# A nanobody against a Lachnospiraceae acyl carrier protein

The nanobody covers a patch of phenylalanine and leucine side chains on this Lachnospiraceae acyl carrier protein, along with neighbouring loops and an acidic rim. All structures and binding changes here are computed from predicted interfaces, with nothing measured.

Target sequence: MNNIEMKIRTIIERHMPSPGIEVIIGDDTDLVEDLGFDSISFFSLLLDLEQEFGISFLCFEIESLVFKNIIKMVKDKMQK

Starting nanobody: DVQLVESGGGLVQPGGSLRLSCAYSGSGYIILAVDWYRQAPGKERELVAGISIDLSLRADSTNYADSVKGRFTISRDSAKNTVYLQMNSLKPEDTAVYYCNAVALGRRGSEDYWGQGTQVTVSS

The two are predicted to dock like this:
């Protein structure tokens, strides 16, 4: 487990709409269906990811709600 | 899946106004953008107006076809999951079936969804 992945988990947990629930976030966890994100919490998460990693997402680059793919999106943007 | 329901079409005289609504519903999806298209008899479907999320502005971004600029206004009420098209100063050439289209992000990625359309007729 690497530092980037752990930071992403922390940010996701901070934006979860269900306080006090311990949740196992796996590779295939969907932020909307499994964690209860709505549009507000999801876009707030994306803004925090941009700030944490110094990256910027374009609307069409937001391709997935699934945890492993969000990690890939962040890593891909950082390799620029 | 995302479902879209258009409403607000009808018959109106030239110079009149109508407001179209596109209500979207469904679970497991985030709506990224909603566009209005129209198709007149014998013509190709064309983009009329669009509204999308702009993260850099923390606001909606809008765009319009040249033929409707200054007359039509697109807006979103996120609390009601509805996008509106306010159509003012209507002309006979605005007669068409109007469709809403949503780009929705789900588990399998983003996909386009279409409503069934609502008829707008501008006639004396």
């Amino acid at each position: 487990m690497n530092n980037i992945e752990m930071k992403i988990r922390t940010i996701i947990e901070r934006h979860m709409p269900s306080p006090g629930i311990e949740v196992i976030i796996g590779d295939d966890t969907d932020l909307v269906e499994d964690l209860g994100f709505d549009s507000i919490s999801f876009f707030s998460l994306l803004l925090d990811l941009e700030q944490e990693f110094g990256i910027s997402f374009l609307c069409f680059e937001i391709e997935s709600l699934v945890f492993k793919n969000i990690i890939k999106m962040v890593k891909d943007k950082m390799q620029k | 899946d995302v479902q879209l329901v258009e409403s607000g079409g009808g018959l109106v005289q030239p110079g009149g106004s109508l407001r179209l609504s596109c209500a979207y519903s469904g679970s497991g999806y985030i709506i990224l953008a909603v566009d209005w298209y129209r198709q007149a008899p014998g013509k190709e479907r064309e983009l009329v107006a669009g509204i999308s999320i702009d993260l850099s502005l923390r606001a909606d971004s809008t765009n319009y076809a040249d033929s409707v600029k200054g007359r039509f206004t697109i807006s979103r009420d996120s609390a009601k999951n509805t996008v509106y098209l306010q159509m003012n100063s209507l002309k006979p050439e605005d007669t068409a079936v109007y469709y809403c289209n949503a780009v929705a992000l789900g588990r399998r990625g983003s996909e386009d969804y279409w409503g069934q359309g609502t008829q707008v007729t501008v006639s004396s």

Numbering is sequential along each chain, not by an antibody scheme. Each step mutates the reference, meaning the best design so far, and is compared with it.

## The hydrophobic patch and its edge

What does L105V do in CDR3?

It is predicted to weaken binding sharply. The binder's Leu105 lies against target Phe42 and the loop from Ile62 to Leu65. Valine is shorter and may not span both, though the variant has no reliable pose to confirm this.

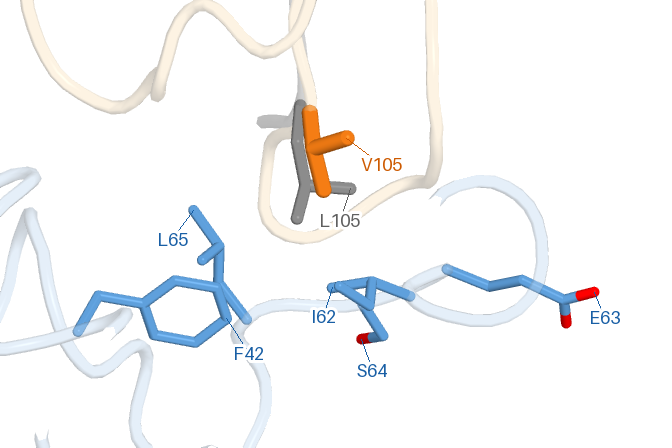
L105V overlaid on the reference pose near target Phe42 and Ile62 to Leu65, with the old side chain gray, the new one orange and target residues blue. These views use one predicted model apiece and draw its polar contacts as dashes; some don't hold up in repeat predictions, and the text doesn't count them.

How does L55I fare in CDR2?

Predicted affinity falls steeply. The binder's Leu55 nestles among target Phe43, Leu46, Leu47 and Phe57. Isoleucine is equally hydrophobic but branches nearer the backbone, so shape is the likely difficulty in this setting. The variant's placement is uncertain.

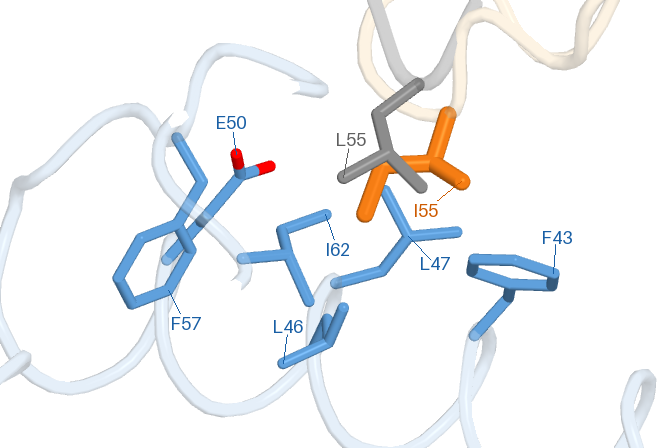
L55I overlaid on the reference pose near target Phe43, Leu46, Leu47 and Phe57.

What follows from V103R in CDR3?

This mutation is predicted to strengthen binding and enters the reference. The binder's Val103 makes no lasting contact, whereas arginine hydrogen-bonds to the backbone of target Cys59 and rests against Cys59 and Phe60. Its length and polar tip probably bring this edge within reach.

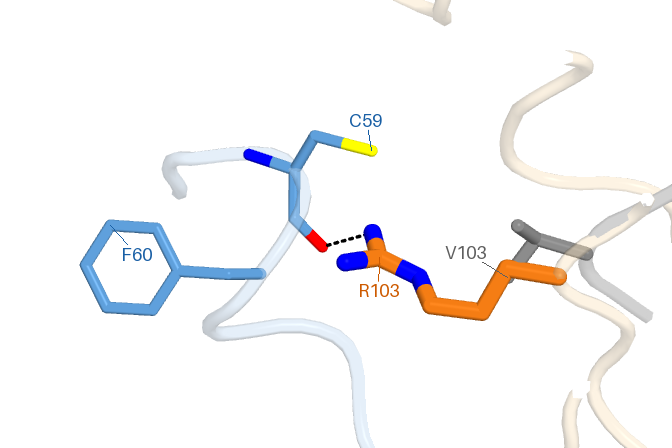
V103R beside target Cys59 and Phe60.

And L55I, with the binder's Arg103 in place?

Again, predicted affinity falls a long way. In this reference, Leu55 touches target Glu50 as well as its earlier partners. The isoleucine variant has no dependable pose, so Arg103 alone does not appear to make the swap tolerable.

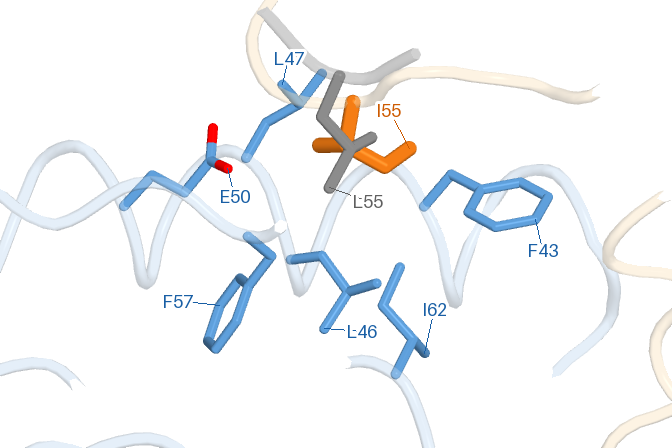
L55I overlaid on the reference pose near target Phe43, Leu46, Leu47, Glu50 and Phe57.

What happens with L32N in CDR1?

The step is predicted to weaken binding greatly. The binder's Leu32 sits against target Phe43 and Ile62, neither of whose side chains can hydrogen-bond to an amide. Burying asparagine there is probably costly, although its contacts cannot be resolved.

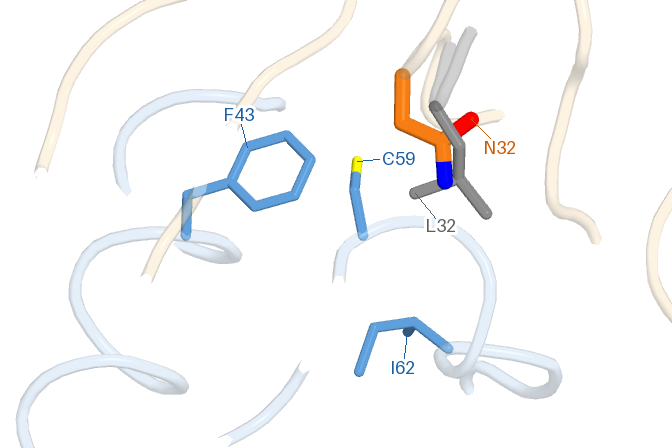
L32N with target Phe43, Cys59 and Ile62.

## CDR3 and the contacts around Phe43

What is the effect of S110D in CDR3?

A large fall in predicted affinity follows. The binder's Ser110 only grazes target Glu63, and the variant cannot be placed reliably. Repulsion between aspartate and that glutamate is a plausible cause.

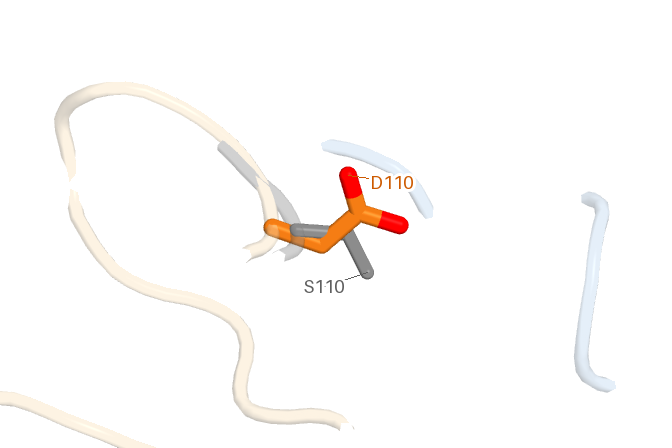
S110D overlaid on the reference pose, with no target residue close enough to draw.

Where does I53V in CDR2 lead?

Predicted affinity rises, and the reference takes on Val53. Both isoleucine and valine contact target Phe43, so the contacts do not explain the gain. Valine keeps the hydrophobic character with one carbon fewer.

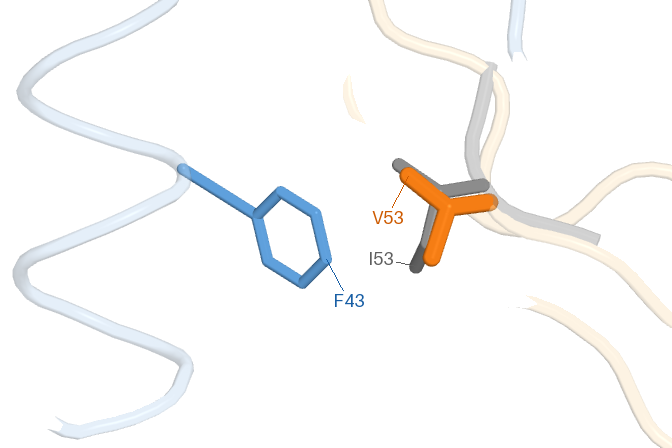
I53V beside target Phe43.

What about L105Q in CDR3?

It is predicted to weaken binding severely, leaving no trustworthy pose. The binder's Leu105 still meets target Phe42 and Ile62 to Leu65. Glutamine has enough length, but its amide probably suits these largely hydrophobic neighbours poorly.

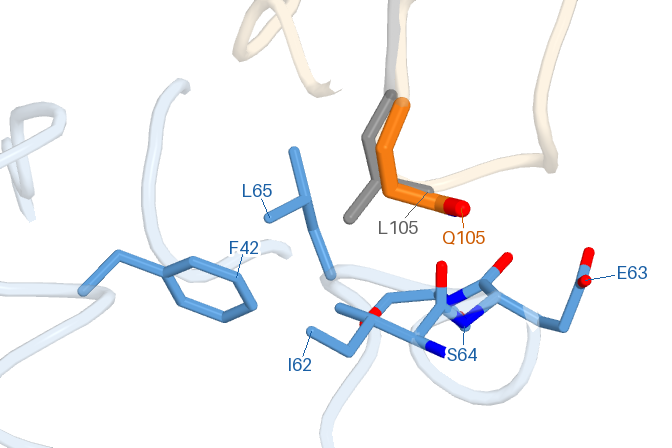
L105Q overlaid on the reference pose near target Phe42 and Ile62 to Leu65.

How does V53S+D54E+R107A compare?

Predicted affinity falls far below the reference. In the binder, Val53 contacts target Phe43, while Asp54 has no stable partner. Arg107 forms salt bridges with target Glu33 and Asp34, touches Asp30 and hydrogen-bonds to the Asp28 backbone. Alanine cannot pair with acids, and serine offers Phe43 little hydrophobic surface. Either could matter, but with three mutations and no reliable pose, the cause stays open.

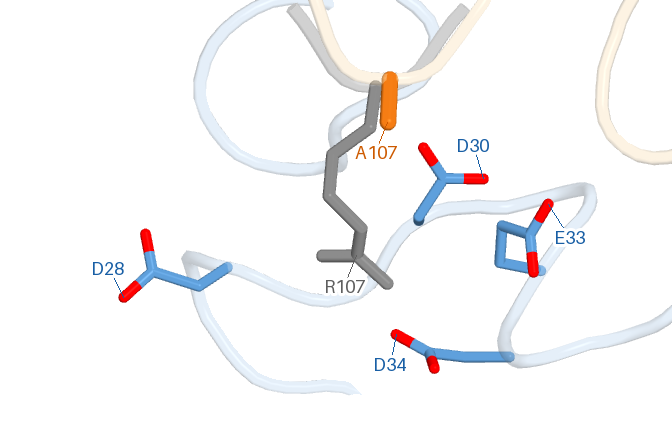
R107A with target Asp28, Asp30, Glu33 and Asp34.

## CDR2 beside Glu50

What comes of L55I+R58G+L105V?

The combination is predicted to strengthen binding, and all three mutations join the reference. The binder's Ile55 keeps target Leu46, Glu50 and Phe57, leaves Phe43 and Leu47, and reaches Ile62. Gly58 gives up the arginine's contact with target Leu47, while the binder's Ser56 gains a hydrogen bond to target Glu50.

In CDR3, Val105 holds target Glu63, Ser64 and Leu65 but releases Phe42 and Ile62, and Arg107 loses its bond to the target's Asp28 backbone. L55I and L105V each lower predicted affinity alone in earlier references, so context matters. Glycine may let CDR2 settle differently, but no variant isolates its contribution.

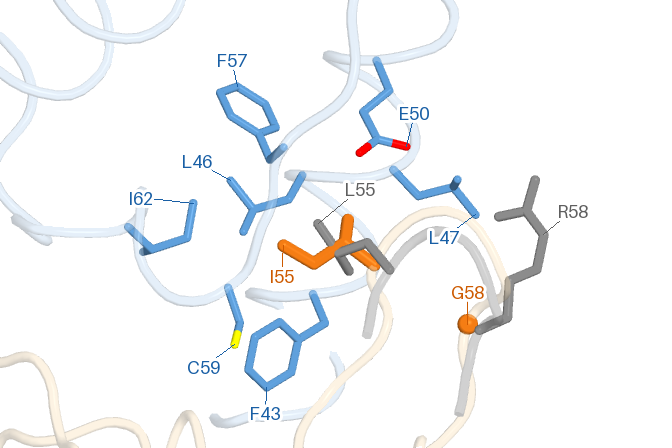
L55I and R58G with target Phe43, Leu46, Leu47, Glu50, Phe57 and Ile62.

What does S56H change in CDR2?

It is predicted to weaken binding. Histidine keeps the hydrogen bond to target Glu50 and also leans against that residue. However, the binder's Ile55 trades target Glu50, Phe57 and Ile62 for Phe43 and Leu47. The bulkier ring seems to displace its neighbour from a better seat.

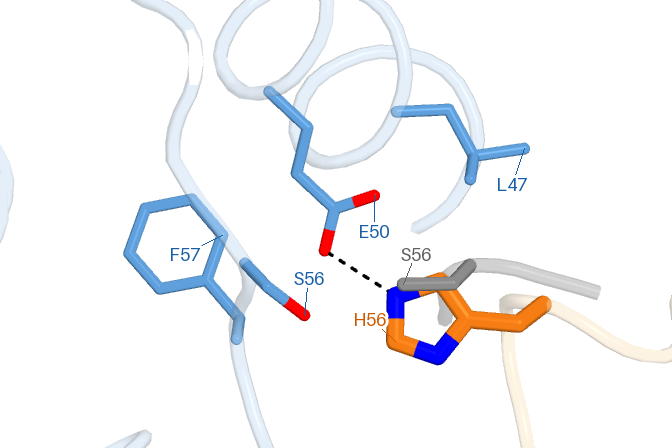
Binder S56H with target Leu47, Glu50, Ser56 and Phe57.

## CDR1 and CDR3 along the rim

How does the complex respond to G106N in CDR3?

Predicted affinity falls heavily. The binder's Gly106 brushes target Asp30 and Leu65, and the variant's pose is unresolved. The loop may need glycine's backbone freedom or lack room for a side chain.

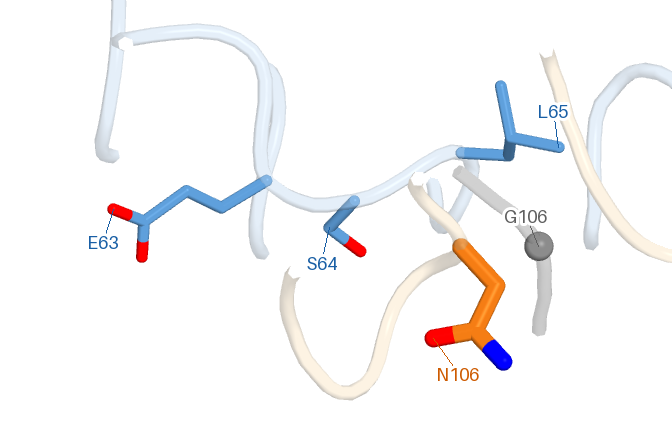
G106N overlaid on the reference pose near target Glu63, Ser64 and Leu65.

And to G28D in CDR1?

Here the prediction is much weaker binding. The binder's Gly28 skims target Val32, Glu33 and Leu65, while aspartate skims only the first two. That small change explains little, but a new negative charge near Glu33 could be unfavourable.

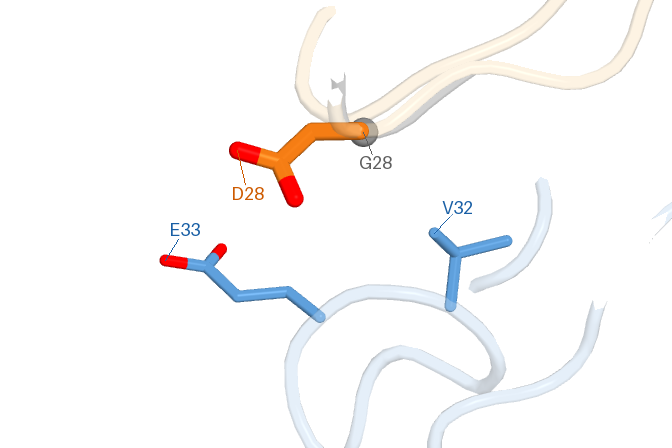
G28D beside target Val32 and Glu33.

What does G106Q+G109E+S110F bring to CDR3?

It brings a steep fall in predicted affinity, with no settled pose. In the reference, Gly106 lies lightly against target Asp30 and Leu65, and Gly109 against Glu63. The binder's Ser110 contacts Glu63 and shares a backbone-to-backbone hydrogen bond with it. Added bulk, lost flexibility and charge repulsion are all possible causes that this step cannot separate.

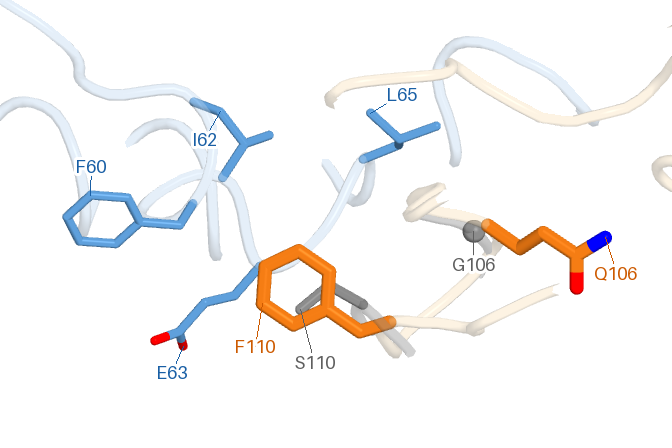
S110F and G106Q with target Phe60, Ile62, Glu63 and Leu65.

How does I30V+V105I+G109L turn out?

Together these are predicted to weaken binding substantially. Shortening the binder's Ile30 loses target Val32 and Asp38 while keeping Ser39, Phe42, Phe43 and Leu65. Ile105 reaches target Phe42 and Ile62 but drops Ser64, and Leu109 presses more firmly on Glu63 than glycine does. The binder's Ile55 also exchanges target Phe57 for Phe43. The new contacts apparently fail to offset the disruption, though no single mutation can be blamed.

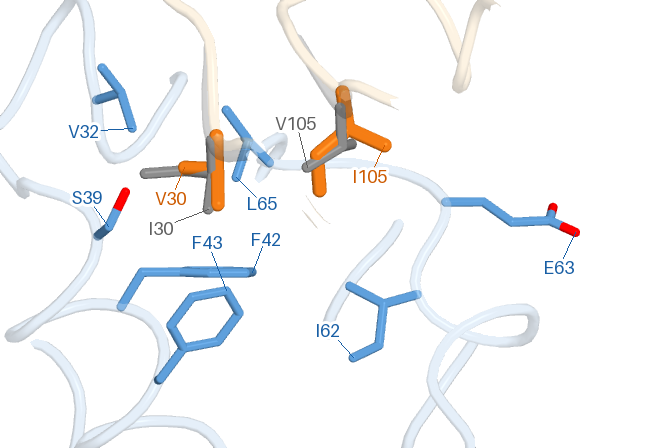
I30V and V105I with target Val32, Ser39, Phe42, Phe43, Ile62, Glu63 and Leu65.

What is the result of Y29Q in CDR1?

Predicted affinity is essentially unchanged, and the reference keeps Tyr29. Tyrosine and glutamine both make only glancing contact with target Val32, suggesting that the ring contributes little.

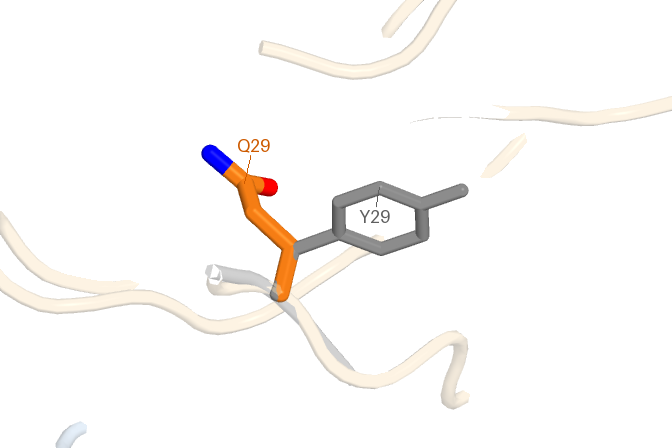
Y29Q, with no target residue close enough to draw.

## The whole interface

The best design carries I53V+L55I+R58G+V103R+L105V. It has a confidently modelled interface and is predicted to bind much more strongly than the starting nanobody.

Final nanobody: DVQLVESGGGLVQPGGSLRLSCAYSGSGYIILAVDWYRQAPGKERELVAGISVDISLGADSTNYADSVKGRFTISRDSAKNTVYLQMNSLKPEDTAVYYCNARAVGRRGSEDYWGQGTQVTVSS

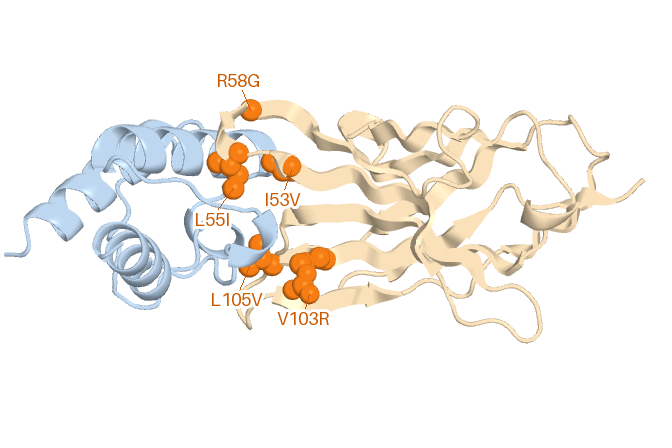
The final complex, with the target pale blue, the binder pale orange and side chains that differ from the start as orange spheres.

What does this target want from a binder?

The predictions favor aliphatic side chains over its hydrophobic patch. The binder's Ile30, Leu32 and Val53 gather around target Phe43, Ile55 meets Leu46, Phe57 and Ile62, and Val105 lies along Glu63 to Leu65. Ile55 and Val105 are favored as a set with Gly58, and neither is supported as a lone swap.

At the acidic rim, the predictions favor the binder's Arg107 against target Glu33 and Asp34, a small hydrogen-bonding Ser56 beside Glu50, and Ser110 pairing through its backbone with Glu63. Arg103 gives a predicted gain when introduced, although its contacts are not among the final design's steady ones.

On the binder, they argue against polar amides at positions 32 and 105, aspartate at 28 or 110, a bulky ring at 56 and replacing Gly106.